# Fitting a nanobody to the helical face of a DUF7793 protein

The surface this nanobody covers is built around a helix and the glycine-containing loop that follows it. The target's N-terminal segment lies to one side, and more helical surface and an acidic loop lie to the other. The target is a DUF7793 domain-containing protein from Catalimonadaceae.

Target sequence: MNDLRLENDTVAFELKDGILYGRYKVEEVSLEIAKTATAFRHQLTGGQPTPAIADISAVKKIPKEAREFFSSGQAGEDLTALAVVISNPVTRTIGNFFLKFHAPKYPFQLFGNVQDATNWIKKIS

Starting nanobody: QLQLVESGGGLVQAGGSMRLSCAASRNIDFYTVGWHRQAPGKQRELVAKILADLKDYADSVKGRFTISRDNTKNTVYLQMNSLKVEDTAVYYCAAWKGPRRLSYWGQGTQVTVSS

Structure prediction before any mutation:
């Protein structure tokens, strides 16, 4: 395991300059994958409050149990902000999820690319 | 409070095999879980760790030890094959959520490898 990067077949995460960069490499984010991503985040950030960028451009489906997990306080523990990157047309399911997404403890915004997401994170820090 | 209980230790002949279990009192999906060992007169050392499907091993045990987890049972295993006298130690299970490396510890289980 690397102190700055963790990757398996489904997700890739990197901590760089105090920002956690994550990418989902799958079309469907199961609850197991959502929990893995959260575990990788905790390991890389060490419990330090950290903003994150999550690139979900490959994702077409997030099942109900994963959507509920992402809205939970457990999934948002130690996040200071979340930028979500979607660089291609989003499915109706993904669009509906973000219309109803509750991010109770941190600023949240959607972006079309990682550069804009990074600039937003740096501005609000 | 997360509680960890090790089991499976005991006496084994060199060249033999043994499996240790680490049972957690609650869900450990977000934790790194590691097996550490402390031989008499030595510092405690990390032997193997698992985070989701990612596994890592000390050089001294690569190819002989396998870490695995069963999240439906909140349990992590250490399969130890081709055991050597040098593997004799108290083995501890630990779980942590990040670079604060170790948050919770078991009480340990003795593994003794006889020649």
């Amino acid at each position: 395991m690397n102190d700055l990067r963790l990757e398996n077949d489904t997700v890739a995460f990197e901590l760089k300059d105090g920002i956690l960069y994550g990418r989902y490499k799958v079309e469907e984010v199961s609850l197991e994958i959502a929990k893995t991503a959260t575990a990788f985040r905790h390991q890389l950030t060490g419990g330090q409050p950290t903003p994150a960028i999550a690139d979900i451009s490959a994702v077409k489906k997030i099942p109900k149990e994963a959507r509920e997990f992402f809205s939970s306080g457990q999934a948002g523990e130690d996040l200071t902000a979340l930028a979500v990157v979607i660089s291609n047309p989003v499915t109706r399911t993904i669009g509906n999820f973000f219309l109803k997404f509750h991010a109770p403890k941190y600023p949240f915004q959607l972006f079309g690319n990682v550069q804009d997401a990074t600039n937003w994170i740096k501005k609000i820090s | 409070q997360l509680q960890l209980v090790e089991s499976g230790g005991g006496l084994v002949q060199a060249g033999g095999s043994m499996r240790l279990s680490c049972a957690a009192s609650r869900n450990i999906d977000f934790y790194t879980v590691g097996w550490h060992r402390q031989a008499p007169g030595k510092q405690r050392e990390l032997v193997a760790k698992i985070l989701a499907d990612l596994k890592d091993y000390a050089d001294s045990v690569k190819g002989r030890f396998t870490i695995s987890r069963d999240n439906t049972k909140n349990t992590v295993y250490l399969q130890m094959n081709s055991l050597k006298v040098e593997d004799t130690a108290v083995y501890y299970c630990a779980a942590w959520k990040g670079p604060r490396r170790l948050s919770y510890w078991g009480q340990g289980t003795q593994v003794t490898v006889s020649s």

None of these binders has been made or assayed; all structures and binding effects are predictions. Numbering runs sequentially along each chain, not by an antibody scheme. Each round mutates the best design so far, and only predicted improvements carry forward.

## CDR3 and the end of the helix

What happens with K97→Y and P99→K in the binder's CDR3? K97 rests on target H42 and forms a salt bridge with target E77, while P99 lies against target Q43 and G46. The pair is predicted to impair binding. Y97 keeps the histidine contact without the salt bridge, and K99 finds no lasting partner. Either loss could be responsible.

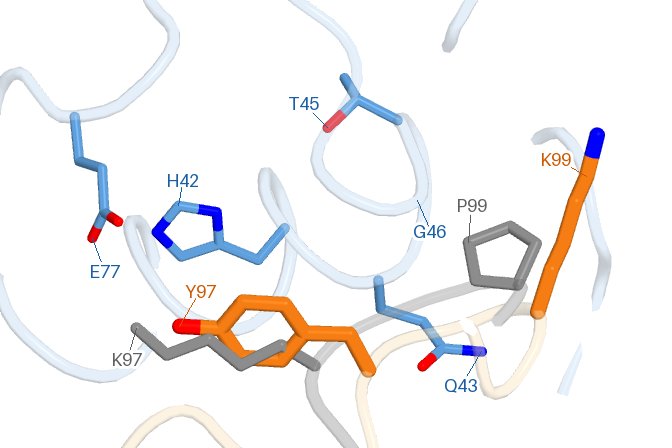
K97→Y and P99→K near target H42, Q43, G46 and E77, with old side chains gray, new ones orange and target residues blue. Each close-up shows one of several predicted models, with close polar atoms joined by dashes; the text counts only contacts that most of the models share.

How about K97→L, at that same contact with target H42 and E77, plus S103→D, which has no steady contact to lose? This too is predicted to impair binding. L97 only grazes target Q43 and G46, D103 stays unengaged, and binder P99 leaves target G46. A looser CDR3 is a plausible cause.

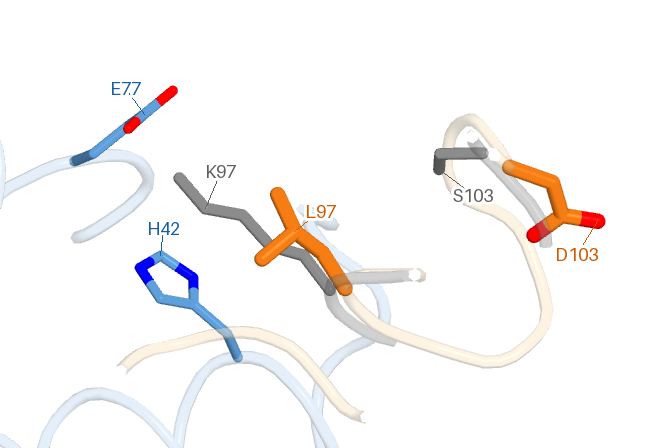
K97→L and S103→D, with target H42 and E77.

## Across the helix and its flanks

Binder D53 hydrogen-bonds to target N8 and packs against it, while binder W96 brushes target Q43. What do D53→N and W96→M do? Together they are predicted to impair binding severely. N53 keeps only the hydrogen bond, M96 loses touch, and binder D29 stops packing against target K35. The two mutations' effects cannot be separated.

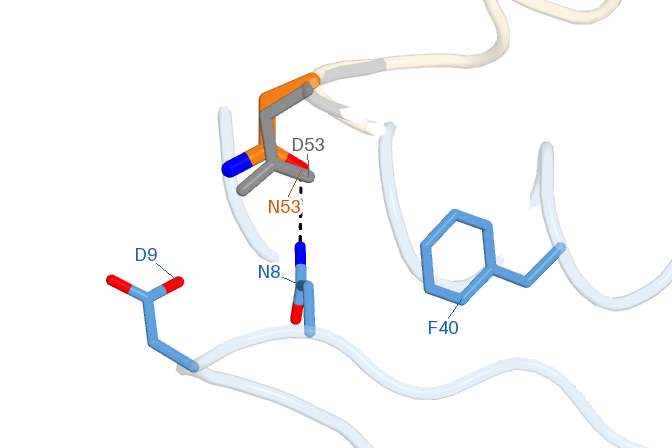
D53→N beside target N8, D9 and F40.

In CDR1, F30 nestles among target K35, T38, F69 and Q74. How does F30→W fare? It is predicted to impair binding greatly, and the nanobody can no longer be placed reliably. The larger ring may not fit this hollow.

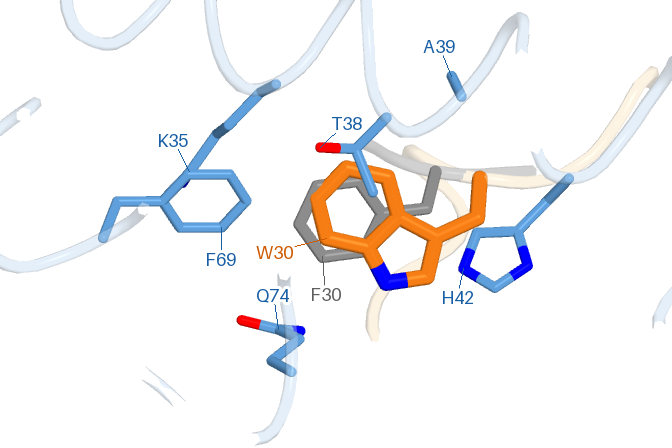
F30→W among target K35, T38, A39, H42, F69 and Q74.

What if K97→L, replacing the partner of target H42 and E77, comes with I50→L, at a residue that skims target M1? The combination is predicted to impair binding. L50 makes no steady contact and L97 only faint ones. Binder F30 gains target H42 and the binder's G98 backbone bonds to target Q43, but this apparently cannot offset the lost salt bridge and reduced packing by binder D29 and P99.

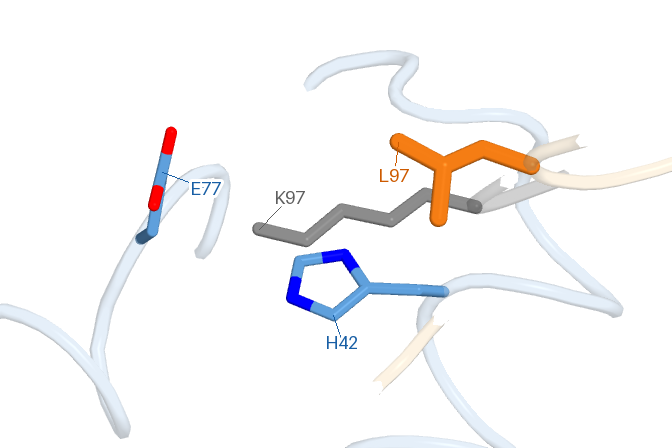
K97→L with target H42 and E77.

## The N-terminus and the glycine loop

Binder K49 lies against target M1. Does K49→R make a difference? It is predicted to improve binding, and R49 joins the best design so far. Arginine touches the same methionine, while binder P99 slips off target G46. The broad guanidinium group might cover methionine better, but the contacts do not explain the gain.

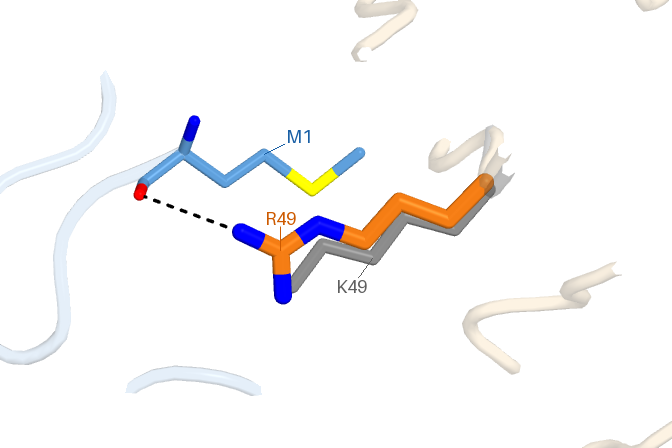
K49→R beside target M1.

What about R100→Q, where the arginine hydrogen-bonds to the backbone of target T45? The mutation is predicted to impair binding. Q100 holds no steady contact, and binder R101 loses its salt bridge to target D78, although binder L54 gains target M1. Arginine's reach may help position this stretch of CDR3.

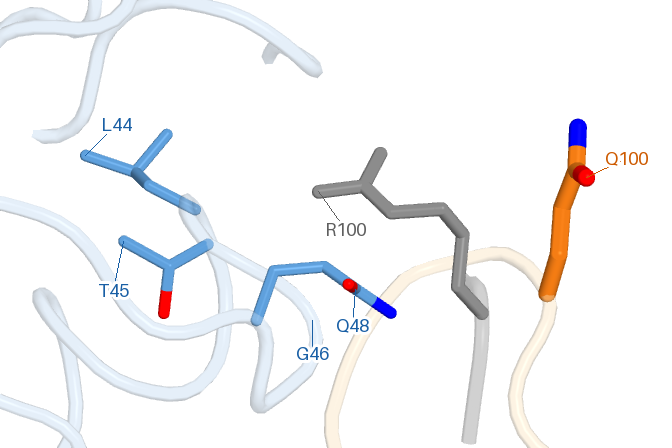
R100→Q near target L44, T45, G46 and Q48.

Binder W96 only brushes target Q43, so what does W96→T do alone? Predicted binding is essentially unchanged, and the mutation is not kept. T96 has no lasting contact, while binder P99 regains target G46. The large ring seems to contribute little.

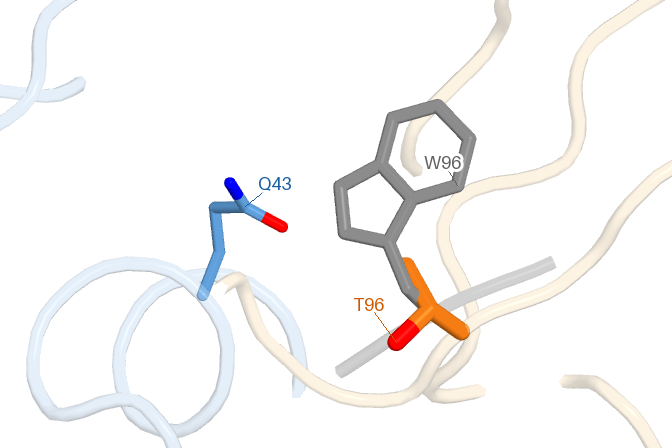
W96→T near target Q43.

## CDR2 and the strand beside the helix

Binder D56 now makes only glancing contact with target M1. What follows from D56→L? It is predicted to impair binding sharply, leaving no dependable model of the complex. So light a contact hardly explains this, but in the starting design D56 hydrogen-bonds to that methionine's backbone, which a leucine side chain cannot do.

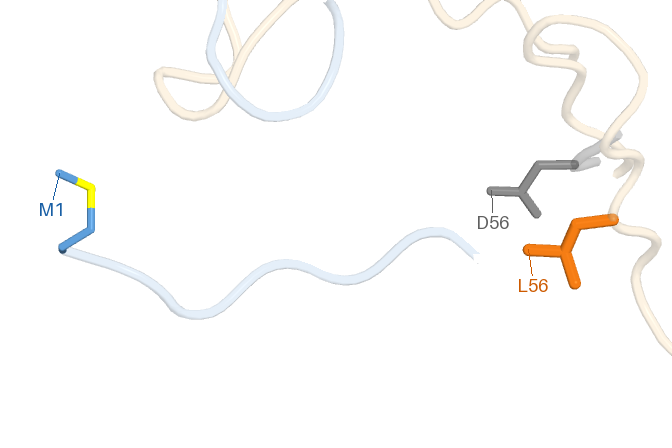
D56→L beside target M1.

And L54→G, where the leucine leans on target F40? This is predicted to impair binding heavily, and the binding position becomes uncertain. Glycine removes a hydrophobic contact and makes the loop more flexible, either of which could matter.

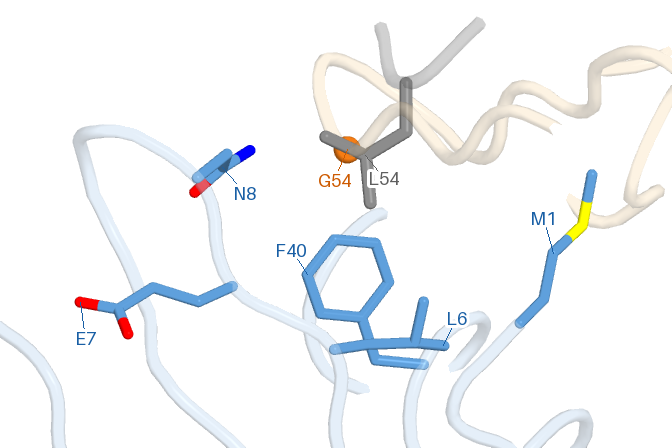
L54→G with target M1, L6, N8 and F40.

How does the binder respond to D53→G and R100→Y, whose original side chains hydrogen-bond to target N8 and the target T45 backbone, respectively? The pair is predicted to impair binding. Neither new residue engages the target. CDR3 picks up contacts with target Q43, G46 and Q48, but binder K97 and R101 lose their respective salt bridges to target E77 and D78, apparently a poor trade.

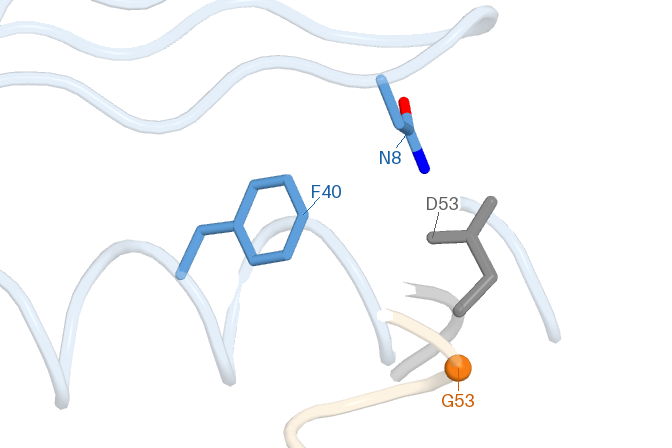
D53→G near target N8 and F40.

## The central helix

What comes of combining F30→L with K97→Y? F30 now sits among target K35, T38, A39, H42, F69 and Q74, and K97 still meets target H42 and E77. This round is predicted to improve binding, and both mutations are kept. L30 retains most of the ring's contacts, and Y97 rests on the histidine without the salt bridge, so that bridge is not indispensable. Leucine may fit the hollow more comfortably, but neither mutation is tested alone.

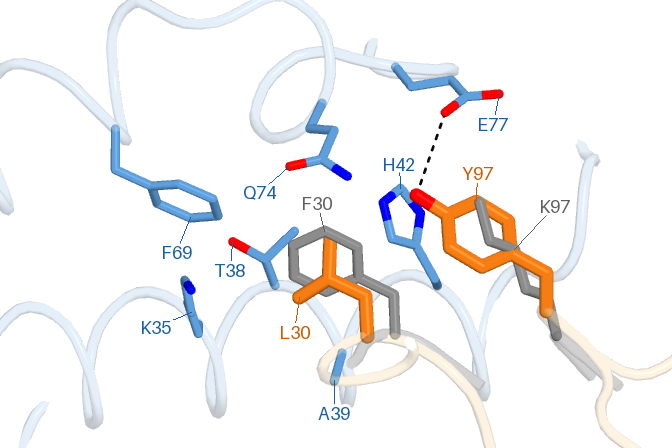
F30→L and K97→Y with target K35, T38, H42, F69, Q74 and E77.

Binder L51 fits between target M1, A39, F40 and Q43, while binder R101 touches target G47 and pairs with target E77 and D78. What do L51→Y and R101→V bring? They are predicted to impair binding drastically, and no convincing complex emerges. Tyrosine may crowd the helix, and valine cannot form salt bridges.

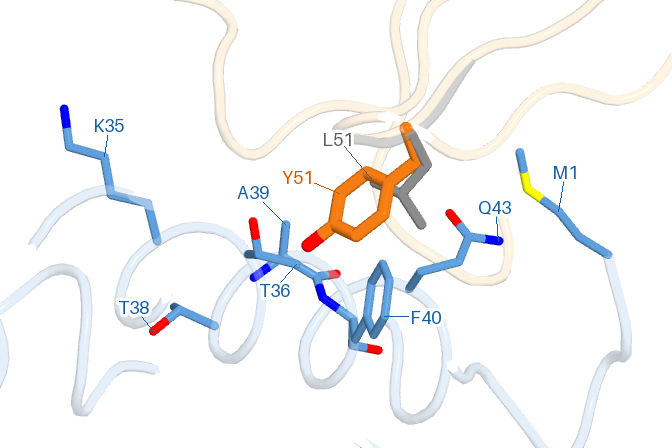
L51→Y, laid onto the earlier design's pose, near target M1, A39, F40 and Q43.

With L30 and Y97 in the binder, W96 still only brushes target Q43. What does W96→T do here? It is predicted to improve binding and enters the best design so far. T96 itself hardly touches that glutamine, but binder P99 gains target L44 and binder R100 gains target G47. Since the same mutation was neutral earlier, its benefit probably depends on its surroundings, perhaps letting CDR3 settle beside the new tyrosine.

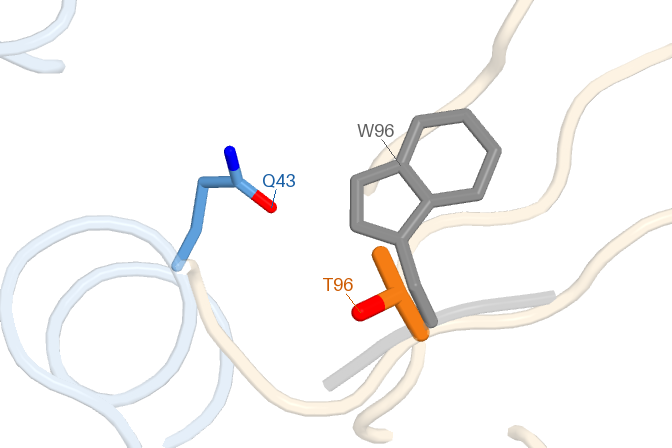
W96→T beside target Q43.

## The rim and core of the interface

What happens when D53→G accompanies R100→K? D53 bonds to target N8, and R100 now lies along target G47 and Q48, making a backbone-to-backbone hydrogen bond with target G46. The pair is predicted to impair binding strongly. Both positions disengage and binder P99 leaves target L44, despite a new bond from binder R101 to the target G47 backbone. Positive charge alone seems insufficient to hold position 100 in place here.

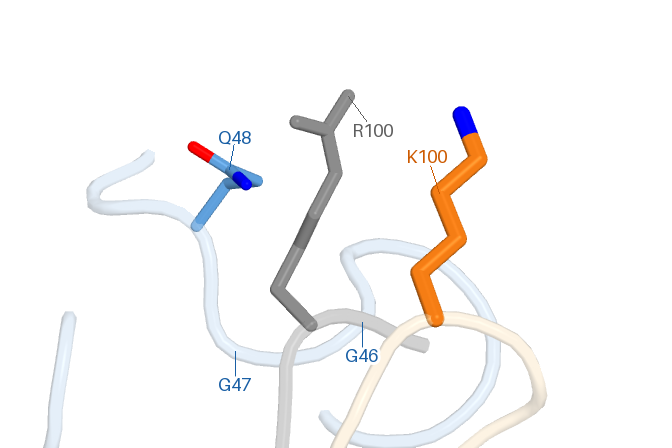
R100→K near target G46, G47 and Q48.

At this stage, binder D56 hydrogen-bonds to the backbone of target M1. Does D56→E matter? Predicted binding stays about level, so D56 remains. E56 preserves the bond and adds packing against the methionine, suggesting that the carboxylate counts for more than the side chain's length.

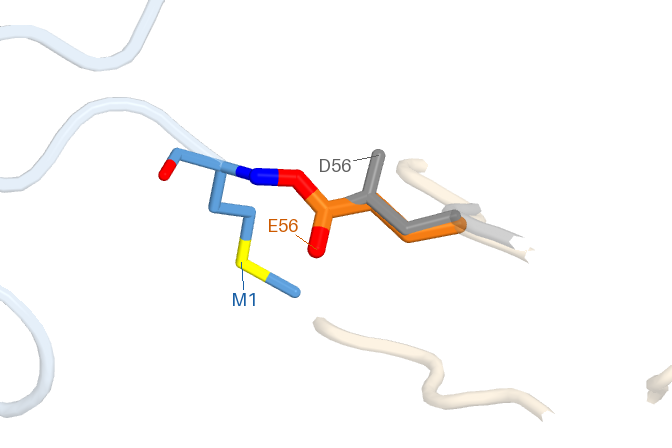
D56→E beside target M1.

What of L51→A and R100→Y, replacing the leucine amid target M1, A39, F40 and Q43 and the arginine along target G46 to Q48? These are predicted to impair binding severely, with no trustworthy placement of the nanobody. Alanine probably leaves a gap against the helix, though the tyrosine may share the blame.

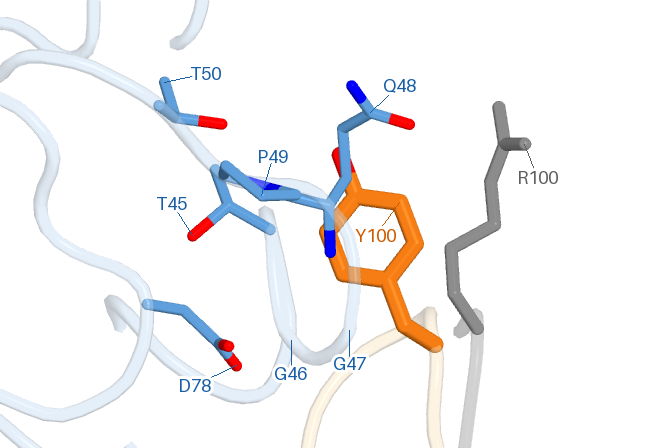
R100→Y, laid onto the earlier design's pose, near target T45, G46, G47, Q48 and D78.

Binder L30 occupies the hollow lined by target K35, T38, A39, H42, F69 and Q74. How does L30→S fare? It is predicted to impair binding greatly. S30 merely grazes target A39 and Q74, and binder D29, P99 and R100 also lose contacts. Serine is probably too small and polar to anchor CDR1.

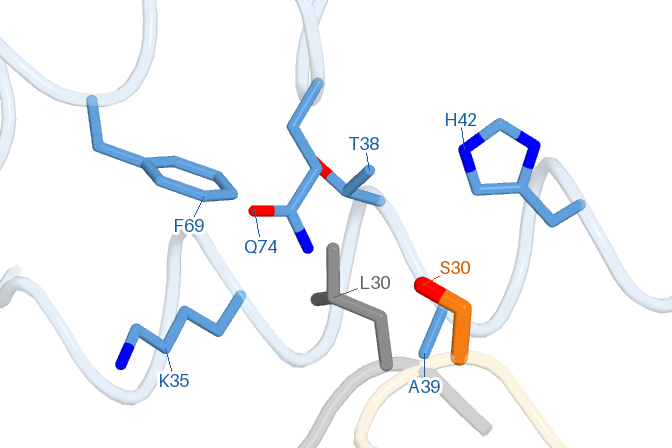
L30→S among target K35, T38, A39, H42, F69 and Q74.

Binder I50 skims target M1, and binder D56 bonds to that residue's backbone. What is the effect of I50→F with D56→A? The pair is predicted to impair binding sharply, leaving the complex unresolved. Loss of the carboxylate would fit the other results at position 56, although phenylalanine's bulk could also disturb CDR2.

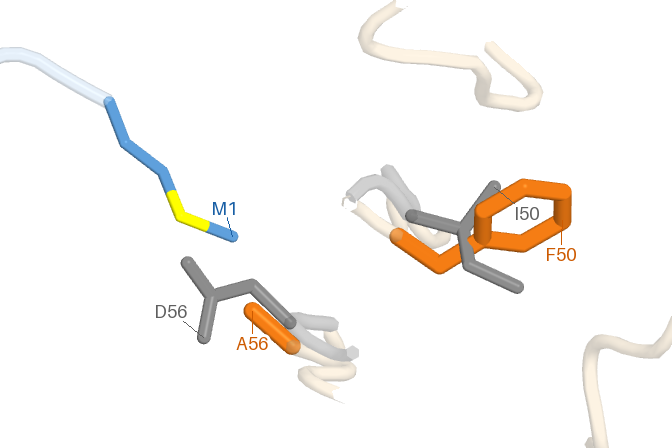
D56→A and I50→F beside target M1.

## What this surface asks of a binder

The best design overall carries F30→L, K49→R, W96→T and K97→Y. It is predicted to bind far better than the starting nanobody, with a confidently modelled interface.

Final nanobody: QLQLVESGGGLVQAGGSMRLSCAASRNIDLYTVGWHRQAPGKQRELVARILADLKDYADSVKGRFTISRDNTKNTVYLQMNSLKVEDTAVYYCAATYGPRRLSYWGQGTQVTVSS

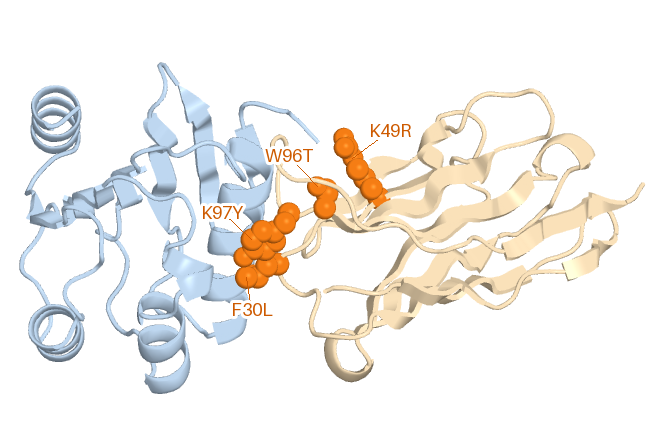
The final complex, with the target pale blue, the binder pale orange and side chains that differ from the start as orange spheres.

The predictions favor medium-sized hydrophobic side chains against the helix: binder L30 in the hollow by target T38 and F69, and binder L51 and L54 around target F40. They disfavor tryptophan or serine at 30 and glycine at 54. Enlarging or shrinking 51 also fares badly, though only paired mutations test it.

Near the target's N-terminus, they favor arginine over lysine at binder position 49 and an acidic side chain over a hydrophobic one at 56. Binder D53, facing target N8, is worth keeping, as every pair that replaces it is predicted to impair binding.

In CDR3, they favor keeping binder P99 and R100 along the helix end and glycine loop, and binder R101 beside target E77 and D78, though of these only R100 is mutated alone. Binder Y97, which ends up hydrogen-bonded to target H42, is favored together with binder L30, and threonine at 96 is favored once both are present.